# Reshaping an antibody interface against a Brevibacillus IDEAL domain

The target is an IDEAL domain-containing protein from Brevibacillus, possibly just one domain of it: MKINRGSVLSKEYFLAYIKHIMLVFQLNVEEAKRKTEDQLFRGNMYAYGEETRDNFLKAFDELKLRFK

The starting binder is an antibody Fv: VH: QVQLVESGGGVVRPGRSLRLSCAASGFTFSNHAMNWVRQAPGKGLEWVAYIFPMGPFIYYRDSVKGRFTISRDDSKNTLYLQMNSLRTEDTAVYYCARAPDQYDYYTGGIGAFDVWGLGTTVTVSS VL: DIVMTQSPLSLSVTPGEPASISCRSSQSVFNEQFGNLLDWYLQKPGHSPQLLIYLASNRASGVPDRFSGSGSGTEYTLKISRVEAEDVGVYYCMQTGGFPYTFGQGTKLEIK

The predicted pose of the binder on its target:
């Protein structure tokens, strides 16, 4: 299933997404963030709007607290 | 009460199709990755397929790739398995199984199948 | 694929005595971020599987403390300190360290 690109993706969505990338690719938080940026945003952090970008960055910040 | 109920099993000849459904209740279905696990008569457990909440991650065991499609309708709290080109070796009880809440800050997406359905029987026989 | 090998495949135990089941993986299922990605399940006769232990050593909700899990990397053990009649069934380990997820062959536990 594809994510609806017209809607704001939540912080909770990105918490789950980044964690899954960490698990599947055996990455730390920083590496998983970079991989998500490459695969989902493809070099344009505003591809899905400013609120979605901000939610992604908030999710990353929260994960850094858990997985330092 | 947390519950998963499978349906759609039956007896079919090789080469035919079946669609299994798994109705979820008592929890926020859209927060959980879901799995299909099967068990052939007198045999052990075999993982079949995985689907992440709302997409985009889907995985299959090799023996069913290209024949089976896992999907979900979060608005109906229902998990599906479309099984095409069925073979006799697909004969099994099929269970749906819930992975932990993916949005839990510490434990989401990690760990084990904590809720299982009762299973639905698929028999592929000449 | 990661192959999970259980031993023994069958156990016959006197009530009140301990039991031990081992599970070996063909490669490490340890993840540096998440720990040992190994679970244990019990399937009682005529029932669906139920989770006993997750992340190698954590008991699932409602599981008696006579069940314990240990191990790391490629070797894992489930122990039952005092076997009871309700513990009869088939025990499976499963790894979630990599797709496809894979189960061990199962260990059938019976009461003498």
């Amino acid at each position: 299933m594809k994510i609806n690109r017209g809607s704001v993706l939540s912080k909770e969505y990105f918490l789950a997404y980044i964690k899954h990338i960490m698990l599947v690719f055996q990455l730390n938080v920083e590496e998983a963030k970079r991989k998500t940026e490459d695969q989902l945003f493809r070099g344009n952090m505003y591809a899905y709007g400013e609120e979605t970008r901000d939610n992604f960055l908030k999710a990353f910040d929260e994960l850094k607290l858990r997985f330092k | 009460q947390v519950q998963l109920v499978e349906s759609g099993g039956g007896v079919v000849r090789p080469g035919r199709s079946l669609r299994l459904s798994c109705a979820a209740s008592g929890f926020t279905f859209s927060n959980h990755a879901m799995n299909w696990v099967r068990q052939a008569p007198g045999k052990g457990l075999e993982w079949v397929a995985y689907i992440f909440p709302m997409g985009p991650f889907i995985y299959y065991r090799d023996s069913v790739k290209g024949r089976f499609t896992i999907s979900r309708d979060d608005s109906k709290n229902t998990l599906y398995l479309q099984m095409n080109s069925l073979r006799t070796e697909d004969t099994a009880v099929y269970y749906c199984a819930r992975a932990p809440d993916q949005y839990d800050y510490y434990t989401g997406g990690i760990g084990a199948f904590d809720v299982w359905g009762l299973g639905t029987t698929v028999t592929v026989s000449s | 694929d990661i192959v999970m090998t259980q031993s023994p495949l069958s156990l016959s135990v006197t009530p009140g005595e301990p039991a031990s089941i081992s599970c070996r993986s063909s490669q490490s299922v340890f993840n540096e971020q998440f720990g040992n990605l190994l679970d244990w399940y019990l399937q009682k006769p005529g029932h669906s599987p139920q989770l006993l232990i997750y992340l190698a050593s954590n008991r699932a909700s409602g599981v008696p403390d006579r069940f314990s899990g240990s191990g790391s990397g490629t070797e894992y053990t489930l122990k039952i300190s005092r076997v009871e009649a309700e513990d009869v069934g088939v025990y499976y380990c499963m790894q979630t360290g990599g797709f496809p997820y894979t189960f061990g062959q199962g260990t059938k536990l019976e009461i003498k």

Binder residues are marked HC (heavy chain) or LC (light chain) and numbered sequentially along each chain; unmarked residues belong to the target. However plausible they look, all structures and binding effects here are computed, not measured.

The site is mostly helical. HC CDR2 covers Y13, A16, Y17, H20 and I21, while HC CDR3 reaches E12, A16 and R66. The LC lies against K19, M22, L23, V24, N28 and F67. Each design builds on the working design, the best so far, and only improvements carry forward.

## H20 and the surrounding surface

The first design is HC Y59F + HC Y106T. HC Y59 rests against H20 and hydrogen-bonds to it, while HC Y106 lies on R66. Relative to the working design, the pair makes a poorer predicted binder.

HC F59 now meets V24 instead, LC F99 loses V24, and HC T106 has no stable partner. Phenylalanine lacks the hydroxyl needed to bond with H20, a plausible cost, though this design cannot separate the two changes.

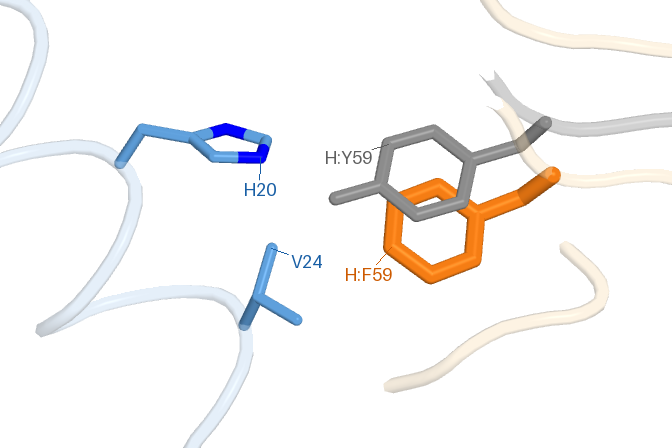
HC Y59F near H20 and V24, with the old side chain gray, the new one orange and target residues blue. Each close-up shows one of several predicted models, with close polar atoms joined by dashes; only those that persist from model to model count as bonds in the text.

Next comes LC Q33V + LC G97E. LC Q33 contacts M22, N28 and F67, and LC G97 grazes Q26. After these changes, predicted affinity is lower.

LC V33 keeps only F67, and LC E97 skims L23 and Q26. The binder shifts, gaining HC contacts with Y13 and I3 while LC F34 loses M22 and F67. Thinner coverage of this hydrophobic patch may be responsible, as may the added charge.

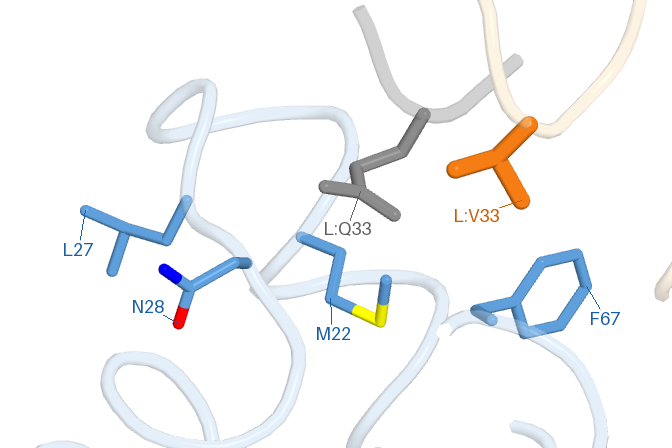
LC Q33V beside M22, L27, N28 and F67.

HC P56Y replaces a proline that brushes M1, Y13 and Y17. Compared with the working design, this binder shows a loss of predicted affinity.

The tyrosine settles against I3 and Y13, so contacts alone do not explain the loss. Perhaps the loop accommodates a bulky ring poorly here.

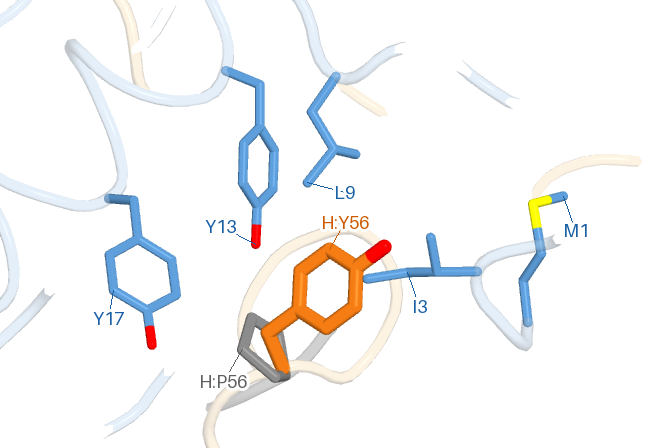
HC P56Y with M1, I3, L9, Y13 and Y17.

## The rim at E12, F67 and R66

HC Y103K + HC T107F alters a tyrosine lying on E12 and a threonine with no lasting contact. This variant is predicted to bind about as well as the working design.

HC K103 only grazes E12, and HC F107 only grazes K19. An opposite charge near E12 seems insufficient, possibly because water competes for both side chains.

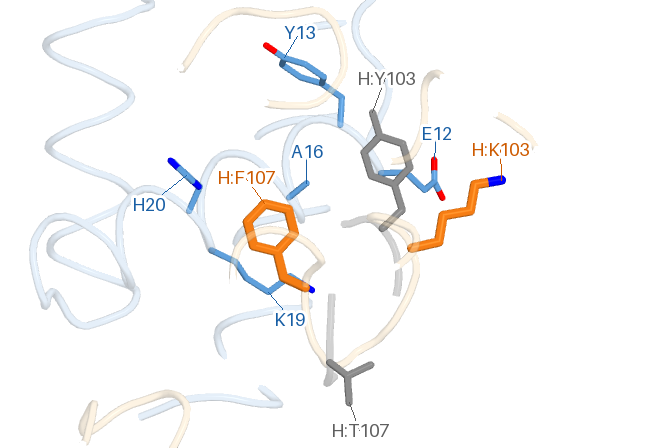
HC Y103K + HC T107F with E12, Y13, A16, K19 and H20.

HC Y103I + LC Q33S changes the same tyrosine on E12, along with the glutamine spanning M22, N28 and F67. The computed effect on binding is roughly neutral.

HC I103 retains E12, while LC S33 retains only F67. Elsewhere, HC F52 gains Y13, LC N31 gains L23 and LC F99 gains H20, which may offset the serine's shorter reach.

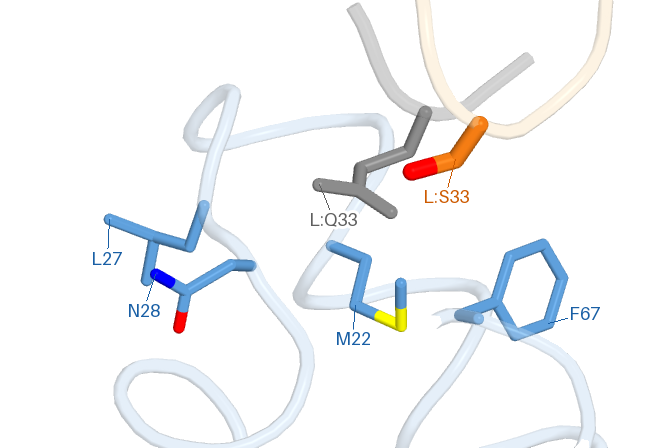
LC Q33S beside M22, L27, N28 and F67.

HC Y106H swaps a ring resting on R66 for a smaller one. Relative to the working design, it makes an essentially equivalent predicted binder.

The histidine holds no steady contact, so this packing appears dispensable. That points toward HC Y59F as the likelier cause of the first design's loss.

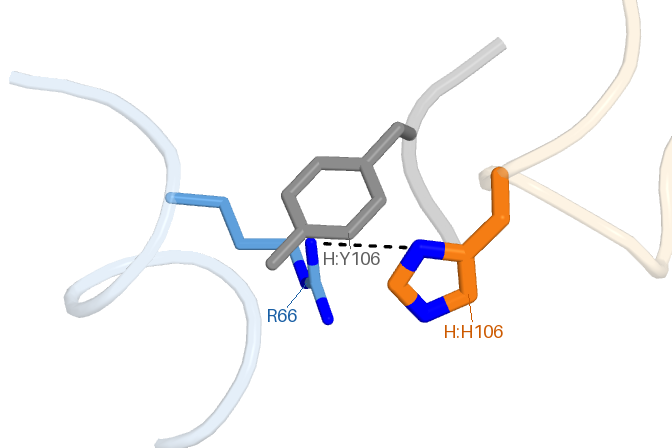
HC Y106H near R66.

## The patches around Y13 and L23

HC P53L + HC I110Q changes two residues that have no stable hold on the target. After these changes, predicted affinity is higher, and this becomes the working design.

HC L53 lies against Y13, while HC Q110 hydrogen-bonds to H20 and contacts L23. HC F52 also gains Y13, and HC M54 gains L9. Added nonpolar packing, the hydrogen bond or both could account for the gain.

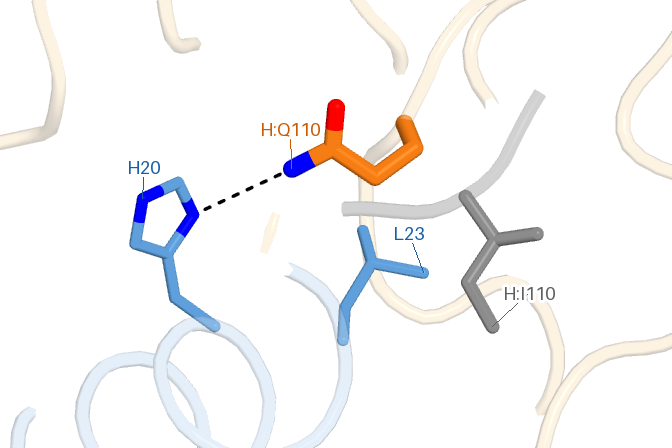
HC I110Q near H20 and L23, with the old binder overlaid on the new pose.

HC L53D puts a charge in place of the leucine on Y13. Compared with the working design, this binder shows a loss of modelled affinity.

The aspartate merely brushes M1. HC F52 loses Y13 and Y17, and HC M54 loses L9. Burying a carboxylate is costly, which probably unsettles the neighboring packing too.

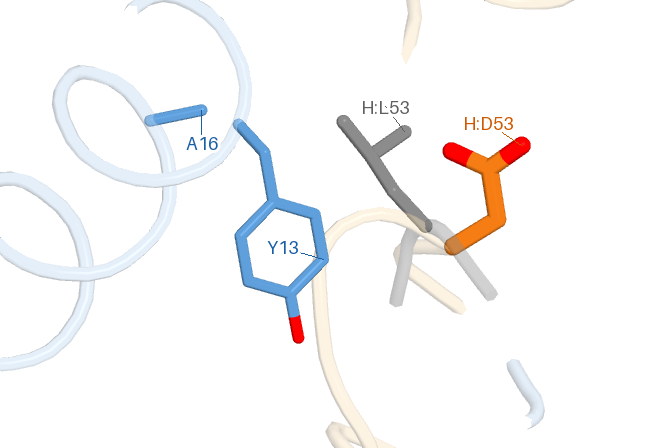
HC L53D beside Y13 and A16.

LC Q33Y replaces a glutamine that currently contacts M22 and F67. The variant is a better predicted binder than the working design, and the change is kept.

The tyrosine holds both contacts and reaches N28. Its broad ring likely suits the methionine and phenylalanine, while its polar tip tolerates the patch's edge.

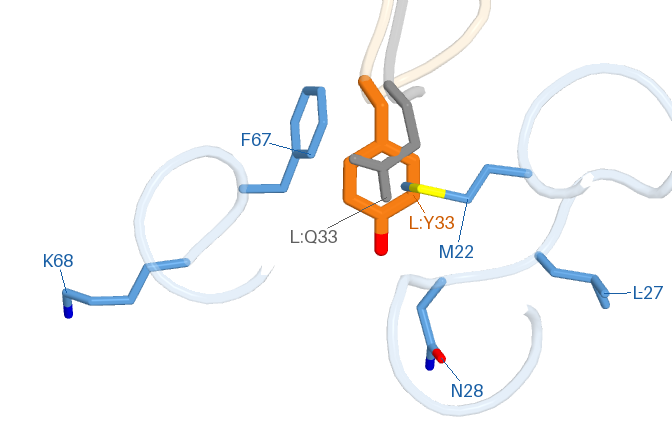
LC Q33Y with M22, L27, N28, F67 and K68.

## Around Y17

HC P56A + HC Q110P changes a proline resting on M1 and Y17, and a glutamine that by now only grazes L23. The expected effect on binding is about neutral, so neither change is kept.

HC A56 preserves both contacts, and HC P110 sits against L23. However, HC Y50 loses a hydrogen bond to H20, HC F52 loses Y13 and LC F34 loses M22. Gains and losses may cancel.

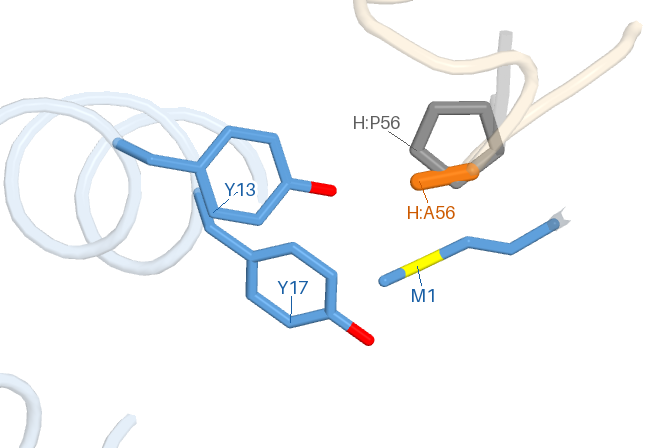
HC P56A with M1, Y13 and Y17.

HC P56A + HC Y103L again replaces the proline on M1 and Y17, now with the tyrosine touching E12 and Y13. Relative to the working design, the pair makes a better predicted binder, and both changes carry forward.

HC A56 keeps Y17, HC L103 keeps E12, and HC F52 loses Y13. These sparser contacts do not explain the improvement. Smaller side chains may let the loops settle more comfortably, but neither change is tested alone.

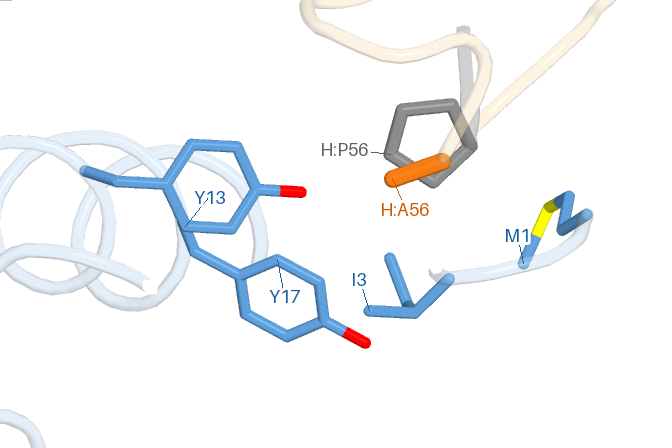
HC P56A with M1, I3, Y13 and Y17.

## The central helix and its flanks

HC D104S + LC G97L changes residues that lightly touch K19 and Q26, respectively. After these changes, predicted affinity is about the same.

HC S104 still only brushes K19, and LC L97 skims L23 and Q26. Neither new side chain seems to engage enough to matter.

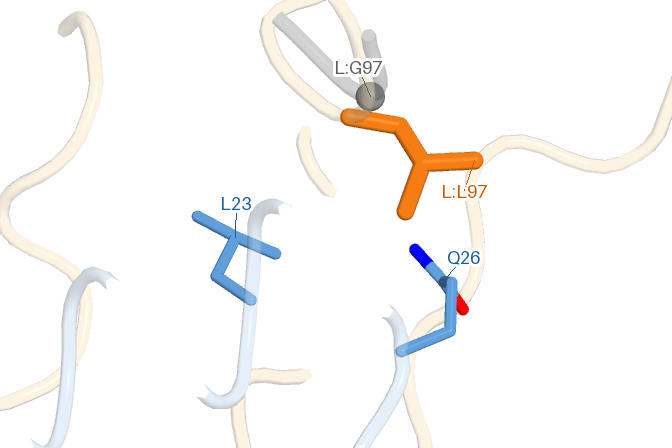
LC G97L near L23 and Q26.

HC L53W + HC D104W enlarges the leucine on Y13 and the aspartate grazing K19. Compared with the working design, this binder shows a loss of computed affinity.

HC W53 spreads over E12, Y13 and A16, but HC W104 finds no stable partner and HC Y105 loses its packing on R66. Either tryptophan could distort its loop enough to outweigh the wider contact.

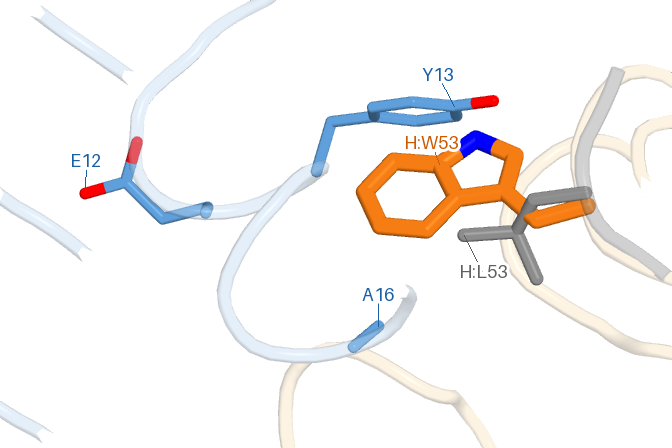
HC L53W beside E12, Y13 and A16.

HC Y105A trims a residue that lies against E62 and R66 and has a backbone hydrogen bond with R66. The variant is predicted to bind about as well as the working design, which stays unchanged.

The alanine keeps none of these contacts. Interactions with flexible, charged side chains at the rim may be worth less than they appear.

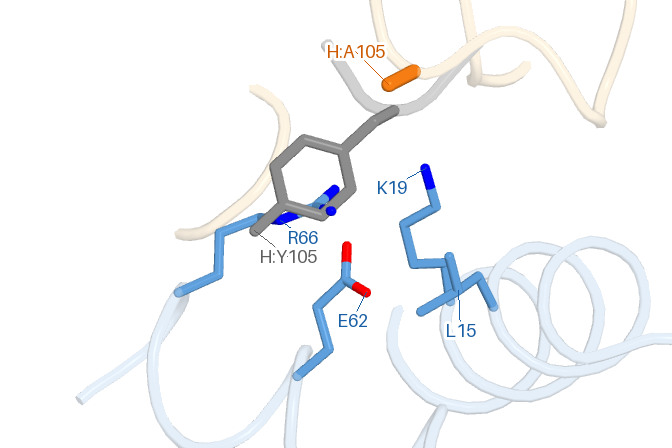
HC Y105A with L15, K19, E62 and R66.

HC F52L + HC Y105T changes the ring covering A16, Y17 and H20, together with the tyrosine on E62 and R66. The predicted effect is strongly unfavorable for binding.

HC L52 keeps A16 and H20 but loses Y17, HC L53 loses Y13, and HC T105 touches only R66. New contacts elsewhere with Y13, K19 and L27 do not compensate. Since HC Y105A is tolerated, losing the central HC F52 ring is the likelier cause, though threonine could contribute.

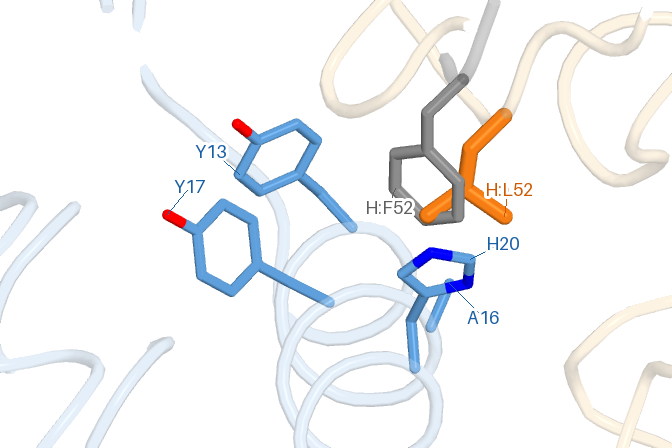
HC F52L with Y13, A16, Y17 and H20.

HC L103K puts a positive charge in place of the leucine on E12. Relative to the working design, it makes a roughly equivalent predicted binder and is not kept.

The lysine lies along E12 and Y13 with no evident salt bridge. Its aliphatic stem may simply stand in for leucine.

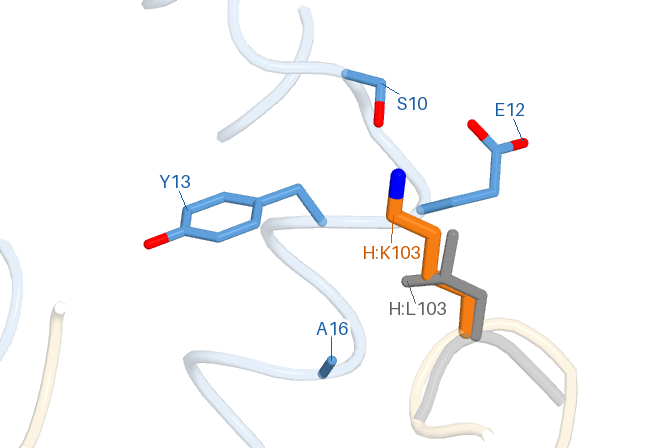
HC L103K with S10, E12, Y13 and A16.

## The whole interface

The best design carries HC P53L + HC P56A + HC Y103L + HC I110Q + LC Q33Y. It is predicted to bind far better than the starting Fv, and its interface is modelled with confidence.

Its sequence is: VH: QVQLVESGGGVVRPGRSLRLSCAASGFTFSNHAMNWVRQAPGKGLEWVAYIFLMGAFIYYRDSVKGRFTISRDDSKNTLYLQMNSLRTEDTAVYYCARAPDQLDYYTGGQGAFDVWGLGTTVTVSS VL: DIVMTQSPLSLSVTPGEPASISCRSSQSVFNEYFGNLLDWYLQKPGHSPQLLIYLASNRASGVPDRFSGSGSGTEYTLKISRVEAEDVGVYYCMQTGGFPYTFGQGTKLEIK

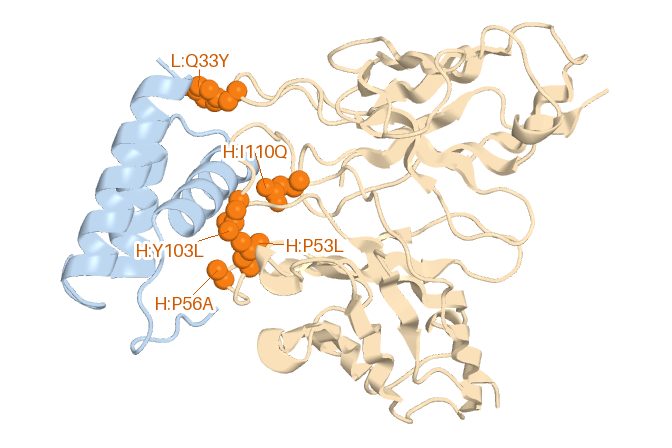
The final complex, with the target pale blue, the binder pale orange and side chains that differ from the start as orange spheres.

The predictions favor an aromatic core over Y17 and H20, formed by HC Y50, HC F52, HC F57 and HC Y59, with the last keeping its hydrogen bond to H20. Beside it, they favor a medium-sized nonpolar residue, HC L53, on Y13. Across the site, the rings of LC Y33 and LC F34 cover M22, L23 and F67.

Small HC A56 and aliphatic HC L103 are favored as a pair, and HC Q110 arrives together with HC L53, so their separate contributions remain uncertain. The rim contacts of HC positions 105 and 106 appear optional, and lysine near E12 brings no predicted gain.

The predictions argue against aspartate at HC 53 and tyrosine at HC 56. Less directly, they warn against removing the HC F52 ring or the HC Y59 hydroxyl, placing tryptophans at both HC 53 and HC 104, or combining LC Q33V with LC G97E.